Mutations in an antibody Fv against a SET domain-containing protein

Target, a SET domain-containing protein: MSAMKTFYPSKKIYLSKSKIKNAGRGVFASKDIKKNEVIEICPVIEVPMDDLSNLKESILVKYYFSFEDNKDLLVIALGFGALYNHSYKPNATYKKISKDKVIEFGAIKDINKDEEITVNYNSGDPDDKSQLWKDIPPFKEQTTE

Starting Fv, numbered sequentially along each chain: VH: QVQLQESGPGLVAPSQSLSITCTVSGFSLTNFSVNWVRQPPGKGLEWLGMIWSNGLTNYNSALKSRLSISKDNSKSQVFLKMNSLHTDDTARYYCARRGIFQLDYWGQGTTVTVSS VL: DIVLTQSPASLSASVGETVTITCRASGNIKKYLAWYQQKQGKSPQLLVYYAHKLDDGVPSRFSGSGSGTQYSLKINSLQPDDFGSYYCQHDHNTITFGGGTKLEIK

Computed backbone of the complex, before any changes:
């Protein structure tokens, strides 16, 4: 049973003030990261469906992920998983893995040390130019703190 | 330069166990997941399982009772063990590196024949 | 588990023709689909990932498309070096390969 594995913080990233206007905090590379390299494997807090109305009244409404293939499983990503900023020209993507209840962040191009790591919140699709829905939680709607 | 190389026993008797080692170079096992895939003669590719960079494992559900994948990060080696072999397990066995979307580098594979 | 059904299982075509190979998933795989080419006696080689992105060095006559449960690989203007086997593979929760398509000359 793989659900009881030990997780360590990623040594490839740090959290700092984003260079993206009005995005608050962002996740940055602490060293060079190669294309296809794993950036972070984030364990999750599962949100029971009975608790959804409370979540929607909380700041956490901007941060959760859904696992569509597992019947509306909702989660808060641990590590820095909830803090990557959106970009339409991302250098990373994420994949939601419901079987293991993790979110995997991976590089889609080489990322230099101290570069901000960004993803496209249109389901991780790096090429999707669609406008984000208002209730998709893009990081750029987060106020300071 | 990314390389993966499989090393296995060649010939194994039925009911015995198979052990294959994948030795990698040009990348760290703490940065990438590694997958095992097999191909019986004249047949298609069958995914067996994977070990993630953090040590999690996933297995093909049809084979999971017989499979074990482990690794030694310091030796750059990934291990596949399969118990209770049948002649149907005769195949070429590959290890492959996984990127976020794909299996981007493959070993040459090693042939294992299960026969009396 | 997701099942991938490739069709056709076998296909004969002439140099210069255009062919399309399809891959149907038993559930939504969200474009987490890759295509591999395998020439006789060789390891598989990546052609396409994320349904439509070409791997480095793959000729532009190859193209992938699809979403949801339906995906395809198109090969325009077949060259002699394109004959061999083609496999789709998904990577969403688990990894599964399609049954393969043999592309033969004539």
């Amino acid at each position: 049973m793989s659900a009881m594995k030990t997780f360590y913080p990623s040594k490839k990233i740090y959290l700092s003030k984003s260079k993206i206007k009005n995005a608050g905090r962002g996740v940055f590379a602490s060293k060079d990261i190669k294309k296809n390299e794993v950036i972070e494997i984030c364990p999750v807090i599962e949100v029971p469906m009975d608790d959804l109305s409370n979540l929607k009244e909380s700041i956490l409404v901007k941060y959760y992920f859904s696992f569509e293939d597992n019947k509306d499983l909702l989660v808060i990503a641990l590590g820095f998983g909830a803090l990557y900023n959106h970009s339409y020209k991302p250098n990373a993507t994420y994949k939601k893995i419901s079987k293991d209840k993790v979110i995997e962040f991976g590089a889609i191009k080489d990322i230099n040390k101290d570069e901000e790591i960004t993803v496209n919140y249109n389901s991780g699709d790096p090429d999707d130019k669609s406008q984000l829905w208002k209730d998709i939680p893009p990081f750029k709607e987060q106020t300071t703190e | 330069q990314v390389q993966l190389q499989e090393s296995g026993p060649g010939l194994v008797a039925p009911s015995q166990s198979l052990s294959i080692t994948c030795t990698v170079s040009g990348f760290s096992l703490t940065n990438f997941s590694v997958n095992w895939v097999r191909q019986p003669p004249g047949k298609g590719l069958e995914w067996l399982g994977m070990i993630w960079s953090n040590g999690l494992t996933n297995y093909n559900s049809a084979l999971k009772s017989r499979l074990s994948i482990s690794k030694d990060n310091s030796k750059s080696q990934v291990f596949l063990k399969m118990n209770s072999l049948h002649t149907d397990d005769t195949a070429r066995y590959y290890c492959a590196r996984r990127g976020i979307f794909q299996l981007d580098y493959w070993g040459q594979g090693t042939t294992v024949t299960v026969s009396s | 588990d997701i099942v991938l059904t490739q069709s056709p299982a076998s296909l004969s075509a002439s140099v210069g023709e255009t062919v399309t190979i399809t891959c149907r998933a038993s559930g939504n795989i969200k474009k987490y689909l890759a295509w591999y080419q395998q020439k006789q006696g060789k390891s598989p080689q990546l052609l396409v990932y994320y349904a439509h992105k070409l791997d480095d060095g793959v000729p532009s006559r190859f193209s992938g498309s699809g979403s949801g449960t339906q995906y395809s690989l198109k090969i325009n203007s077949l060259q002699p070096d394109d004959f061999g086997s083609y496999y789709c593979q998904h990577d969403h929760n688990t990894i599964t390969f399609g049954g393969g398509t043999k592309l033969e000359i004539k």

All structures and outcomes here were computed rather than measured, with each mutation's effect inferred from how a predictive model rated the interface.

1. Heavy p.Arg98Val replaced a CDR-H3 arginine that formed a salt bridge with target Glu104 while sitting near the like charge of target Lys95. Predicted affinity fell sharply against the starting design, which remained the reference, meaning the best design so far. The variant could not be placed reliably on the target. Valine is short and uncharged, so losing the salt bridge probably outweighed any relief from repulsion.

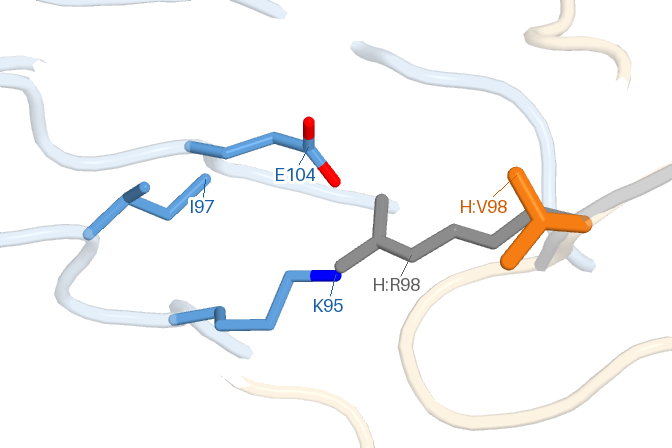
Heavy p.Arg98Val beside target Lys95, Ile97 and Glu104, with the old side chain gray, the new one orange and target residues blue. Each close-up shows one of several predicted models, with close polar atoms joined by dashes; some don't hold up in repeat predictions, and the text doesn't count them.

2. Heavy p.Phe101Trp + p.Gln102Leu changed neighbours in CDR-H3. Phe101 had rested against target Thr93 and Ile108, while Gln102 only grazed target Asn36. The pair brought a large fall in predicted affinity, and no dependable complex emerged. The larger ring may not have fitted, or leucine may have disturbed the loop, but the two effects could not be separated.

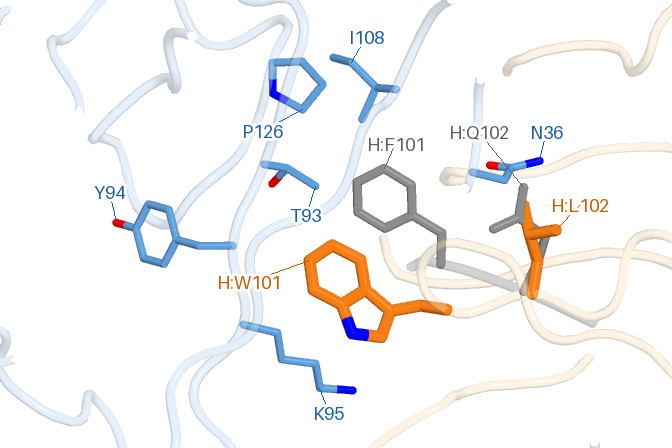
Heavy p.Phe101Trp + p.Gln102Leu, with target Asn36, Thr93, Tyr94, Lys95, Ile108 and Pro126.

3. Heavy p.Gly55Tyr put a ring on a CDR-H2 glycine whose backbone hydrogen-bonded to target Lys5. Predicted affinity held about level, and the reference stayed. Tyr55 made no consistent contact with the target, suggesting that the hydrogen bond was dispensable and the ring had little to reach.

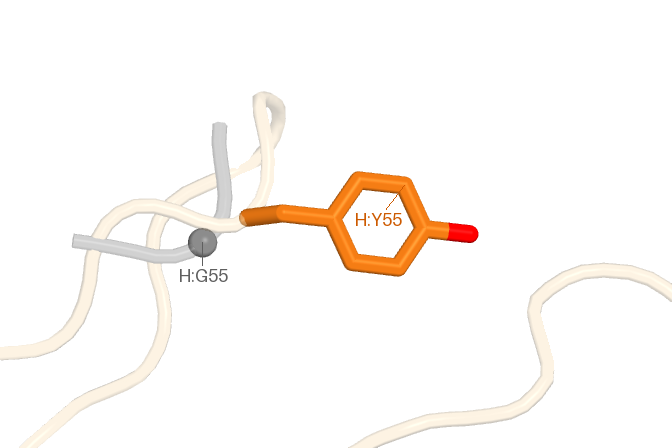
Heavy p.Gly55Tyr, with no target residue near enough to be drawn.

4. Heavy p.Asn31Met + p.Asn54Val made two polar sites hydrophobic. In CDR-H1, Asn31 had hydrogen-bonded to target Lys12, leaned on target Glu37 and paired its backbone with that of target Val38. In CDR-H2, Asn54 lay against target Ile41. Predicted affinity dropped steeply, leaving no trustworthy binding geometry. Methionine is a poor partner for lysine, which made position 31 a plausible cause, though neither mutation was isolated.

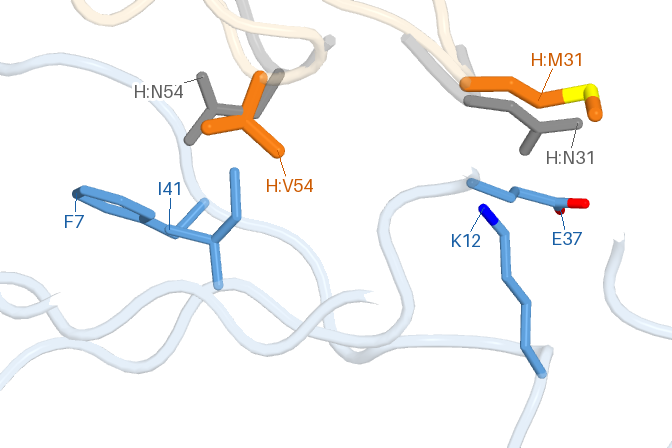
Heavy p.Asn31Met + p.Asn54Val, with target Phe7, Lys12, Glu37 and Ile41.

5. Heavy p.Asn31His + p.Tyr59Phe again replaced the partner of target Lys12, and also removed the hydroxyl from a CDR-H2 tyrosine that brushed target Lys99. Again predicted affinity fell far below the reference, and the model could not settle on a complex. Histidine can hydrogen-bond, but its bulkier ring may have missed the geometry that asparagine offered. An effect of Phe59 remained possible.

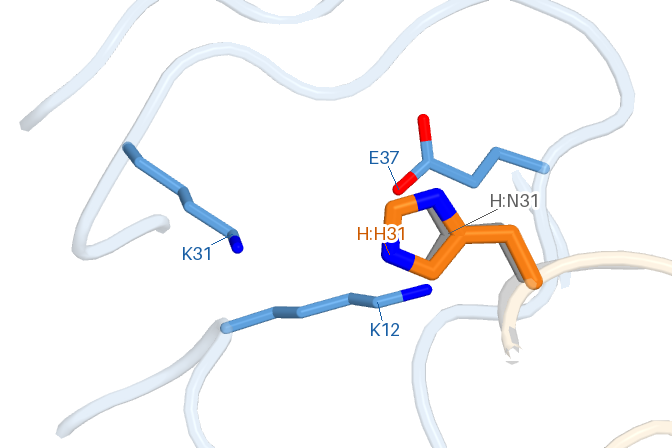
Heavy p.Asn31His near target Lys12, Lys31 and Glu37.

6. Heavy p.Asn31Ser + light p.Asn93Lys shortened the same CDR-H1 residue and altered CDR-L3. Light Asn93 had hydrogen-bonded to target Asp69 and Ser98, and to the backbone of target Ser98 and Lys99. A large fall in predicted affinity followed, with the placement left uncertain. Serine may have been too short to reach target Lys12, and lysine could hardly reproduce a compact amide's bonding in a lysine-rich stretch of the target.

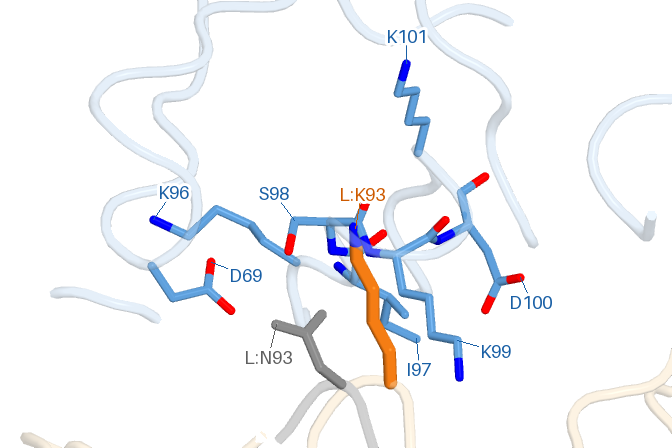
Light p.Asn93Lys laid onto the earlier design's pose, with target Asp69 and Lys96 through Lys101.

7. Heavy p.Asn54Leu + p.Gly99Ser changed the asparagine against target Ile41 and a CDR-H3 glycine in faint contact with target Asn36. Predicted affinity fell a long way, and the variant was discarded. With no reliable structure to inspect, the cause was unclear. Leucine might have reached too far, or the serine hydroxyl might have been awkward within the loop.

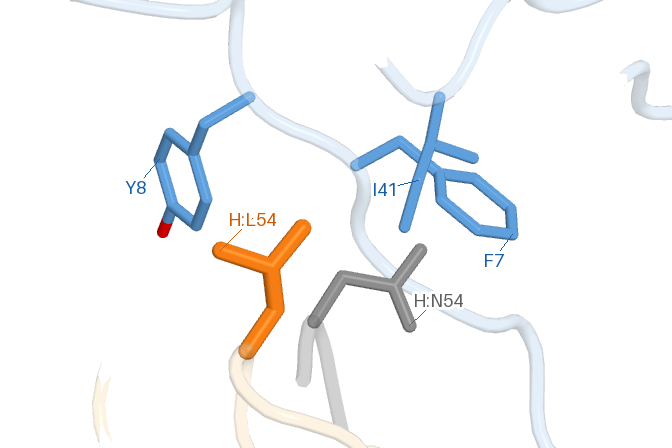
Heavy p.Asn54Leu beside target Phe7, Tyr8 and Ile41.

8. Heavy p.Ser53Thr + p.Gly99Ala added a methyl group at each site. Ser53, in CDR-H2, had only skimmed target Val38 and Ile41, as Gly99 had target Asn36. Predicted affinity rose, and this variant became the reference. Thr53 now nestled against target Val38 and Ala99 against target Asn36. Heavy Trp52 traded target Val102 for Glu104, while heavy Asn54 eased off target Ile41 and heavy Phe101 off target Ile108. The methyls probably filled small gaps, though their separate shares were unknown.

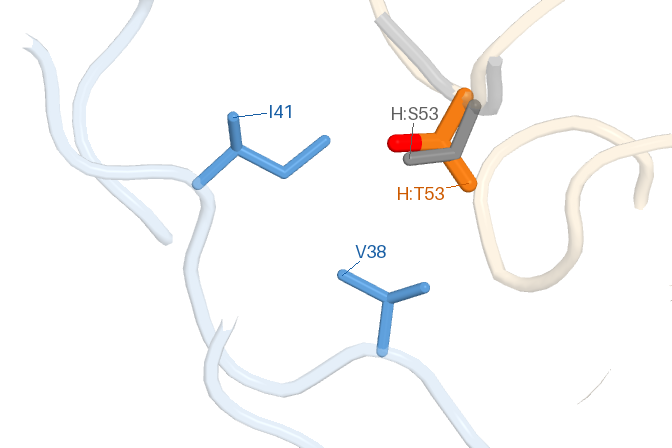
Heavy p.Ser53Thr beside target Val38 and Ile41.

9. Heavy p.Arg98Pro + p.Phe101Met replaced the arginine paired with target Glu104 and the ring resting on target Thr93. The result was a steep fall in predicted affinity, without a credible complex. Losing the salt bridge could have been enough, as the valine in variant 1 suggested. Proline also constrains the backbone, and the effect of methionine could not be judged separately.

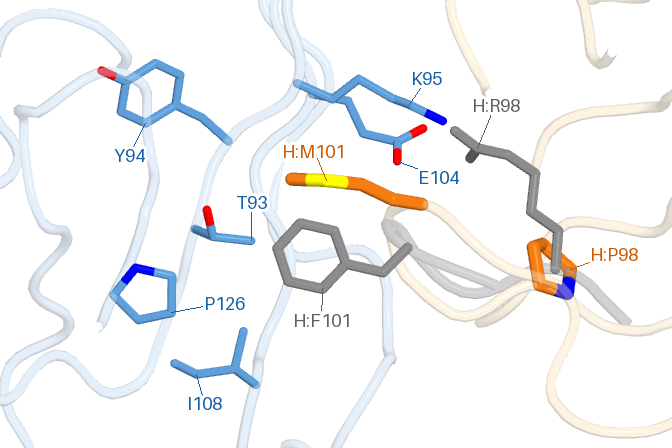
Heavy p.Arg98Pro + p.Phe101Met, with target Thr93, Tyr94, Lys95, Glu104, Ile108 and Pro126.

10. Heavy p.Asn31Asp turned the amide that hydrogen-bonded to target Lys12 into an acid of nearly the same shape. Predicted affinity rose, and the mutation was carried forward. Asp31 formed a salt bridge with that lysine and kept both the contact with target Glu37 and the backbone bond to target Val38. The attraction apparently outweighed the like charge of Glu37. Unlike methionine, histidine or serine, aspartate preserved the original reach.

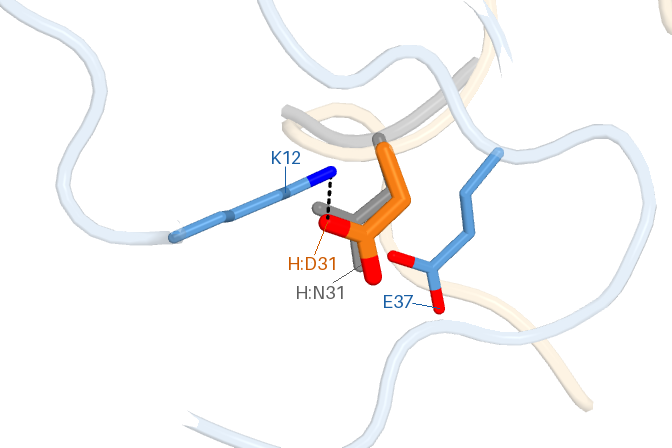
Heavy p.Asn31Asp with target Lys12 and Glu37.

11. Light p.Lys30Tyr + p.Tyr50Gln changed a CDR-L1 lysine, by then salt-bridged to target Asp69, and a CDR-L2 tyrosine lying on target Asp125. Predicted affinity was essentially unchanged, so neither was kept. Tyr30 lay across target Glu68 and Asp69, Gln50 found no lasting partner, and light Tyr32 gained a hydrogen bond to target Glu68. Heavy Ile100 shifted from target Thr93 and Tyr94 toward Gly106, losing its backbone bond to target Lys95. Gains and losses seemed to cancel.

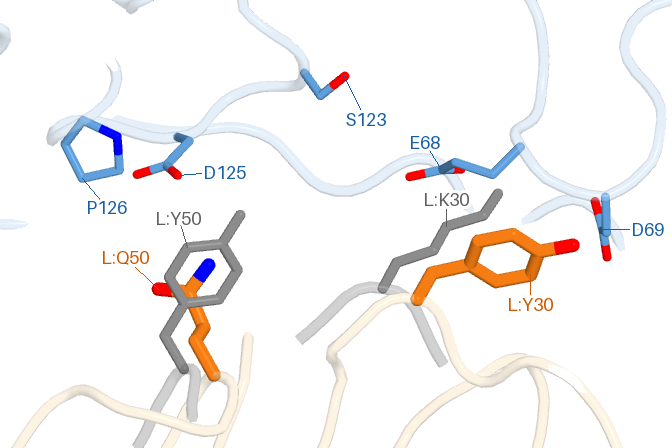
Light p.Lys30Tyr + p.Tyr50Gln, with target Glu68, Asp69, Ser123, Asp125 and Pro126.

12. Heavy p.Asp104Thr + light p.Tyr50His replaced a CDR-H3 aspartate hydrogen-bonded to target Asn36 and the tyrosine on target Asp125. Predicted affinity fell, and the reference stood. His50 kept its contact with Asp125 and added a hydrogen bond, but Thr104 scarcely reached Asn36. Heavy Asn58 and Tyr59 gained bonds to target Lys99, while heavy Ile100 and light Tyr32 lost interactions with target Lys95, and light Asp56 lost a salt bridge to target Lys35. The weakened hold on Asn36 was a reasonable suspect, though not an isolated one.

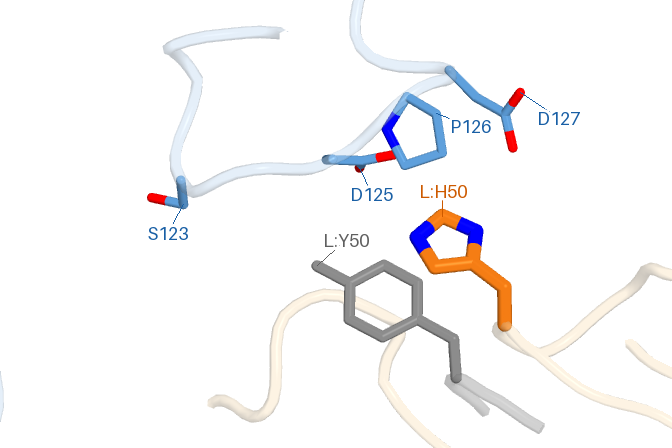
Light p.Tyr50His near target Ser123, Asp125, Pro126 and Asp127.

13. Heavy p.Arg97Tyr changed a residue at the base of CDR-H3 that had no persistent target contact. Predicted affinity fell sharply, and no convincing complex was found. Direct contacts did not explain this. The arginine may have supported the loop's shape in a way that tyrosine could not.

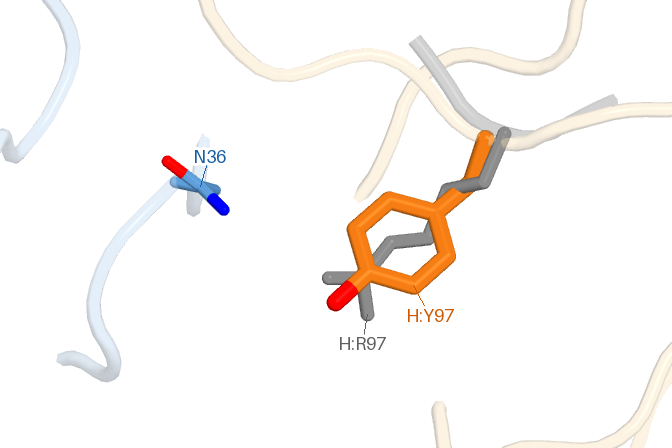
Heavy p.Arg97Tyr near target Asn36.

14. Light p.Tyr32Lys + p.Tyr49Phe replaced a CDR-L1 ring lying against target Lys95 and a framework tyrosine with no regular target contact. Little changed in predicted affinity, and the reference was retained. Lys32 hydrogen-bonded to the backbone of target Ser123, light Tyr50 did the same with target Gly124, and Phe49 stayed uninvolved. Heavy Phe101 moved from target Thr93 to Lys95, while heavy Ile100 lost its backbone bond to that lysine. The new contacts apparently made up for the old.

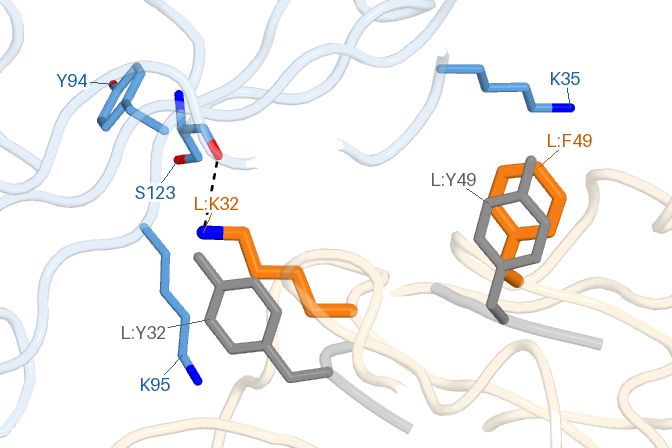
Light p.Tyr32Lys + p.Tyr49Phe, with target Lys35, Tyr94, Lys95 and Ser123.

15. Heavy p.Asn58His + light p.His92Lys changed a CDR-H2 asparagine hydrogen-bonded to target Asp100 and a CDR-L3 histidine at the fringe of target Asp69 and Lys96. Predicted affinity stayed about the same, and the pair was not adopted. His58 kept the bond and fitted more closely, while Lys92 formed a salt bridge with Asp69 and lay against target Lys95. The extra contacts brought no evident benefit, perhaps because neighbouring target lysines offset the new charge pair.

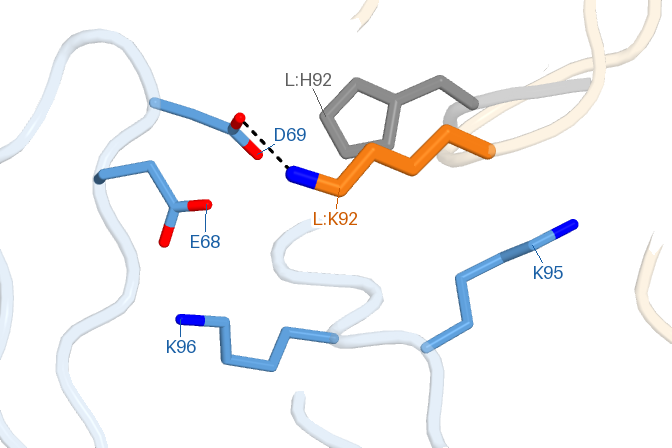
Light p.His92Lys among target Glu68, Asp69, Lys95 and Lys96.

16. Heavy p.Asn54Val + light p.His92Tyr changed that same histidine and an asparagine now only loosely touching target Thr6, Phe7 and Ile41. Predicted affinity rose, giving a new reference. Val54 settled against Phe7 and Ile41, Tyr92 remained marginal near target Glu68, Asp69 and Lys96, and heavy Leu56 lost contact with target Lys5. A compact hydrophobic side chain plausibly suited this nonpolar patch, although Tyr92 may have contributed. The fall with the same valine in variant 4 may therefore have reflected Met31 or the earlier background.

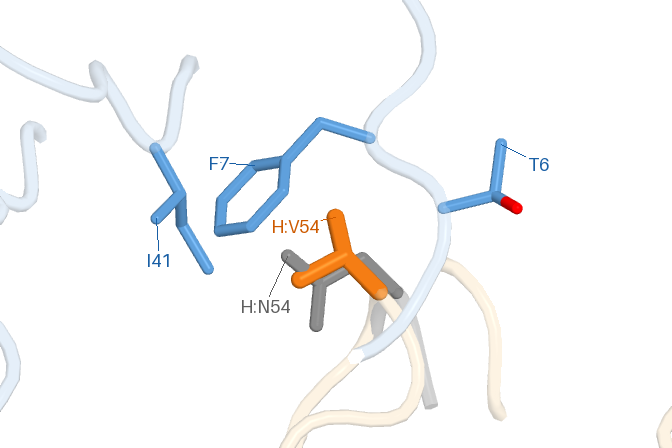
Heavy p.Asn54Val with target Thr6, Phe7 and Ile41.

17. Heavy p.Ala99Pro replaced the alanine resting against target Asn36. Predicted affinity fell steeply, so alanine stayed. Proline still lay against Asn36, but the hydrogen bond from heavy Asp104 to that residue disappeared. Its ring probably distorted CDR-H3, and the loss echoed variant 12, where the same bond was missing.

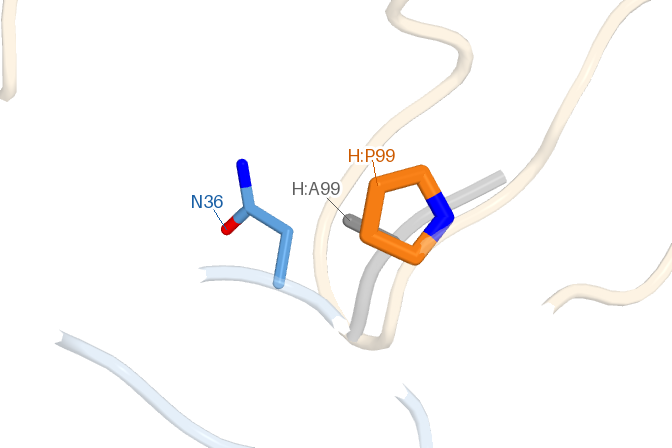
Heavy p.Ala99Pro beside target Asn36.

The best design overall was variant 16, carrying heavy p.Asn31Asp + p.Ser53Thr + p.Asn54Val + p.Gly99Ala and light p.His92Tyr. Its interface was modelled with confidence, and its predicted affinity was far above that of the start.

Final Fv: VH: QVQLQESGPGLVAPSQSLSITCTVSGFSLTDFSVNWVRQPPGKGLEWLGMIWTVGLTNYNSALKSRLSISKDNSKSQVFLKMNSLHTDDTARYYCARRAIFQLDYWGQGTTVTVSS VL: DIVLTQSPASLSASVGETVTITCRASGNIKKYLAWYQQKQGKSPQLLVYYAHKLDDGVPSRFSGSGSGTQYSLKINSLQPDDFGSYYCQHDYNTITFGGGTKLEIK

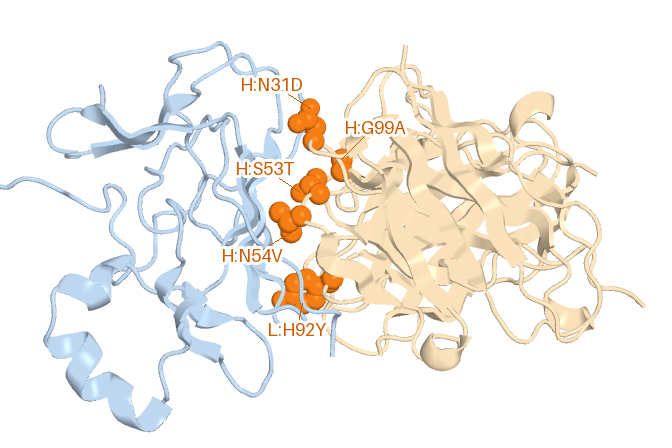
The final complex, with the target pale blue, the binder pale orange and side chains that differ from the start as orange spheres.

For this target, the predictions favored precise polar pairing by the heavy chain: aspartate at 31 for target Lys12, arginine at 98 for target Glu104, and probably aspartate at 104 for target Asn36. Around these they favored small additions, namely heavy Thr53 against target Val38, Val54 against target Phe7 and Ile41, and Ala99 against target Asn36, although each arrived in a pair.

Heavy Trp52 and Ile100 covered the target's strands, light Asp91 paired with target Lys95, and light Lys31 and Lys53 met target Asp125 and Asp127. None of these was mutated, so their importance rested on the modelled structure alone. Heavy 55 and 58 and light 30, 32, 49 and 50 tolerated some substitutions without a predicted gain.

The predictions argued most clearly against valine at heavy 98, proline at heavy 99 and tyrosine at heavy 97. On weaker evidence from paired mutations, they also favored keeping heavy Phe101 and light Asn93, and avoiding methionine, histidine or serine at heavy 31.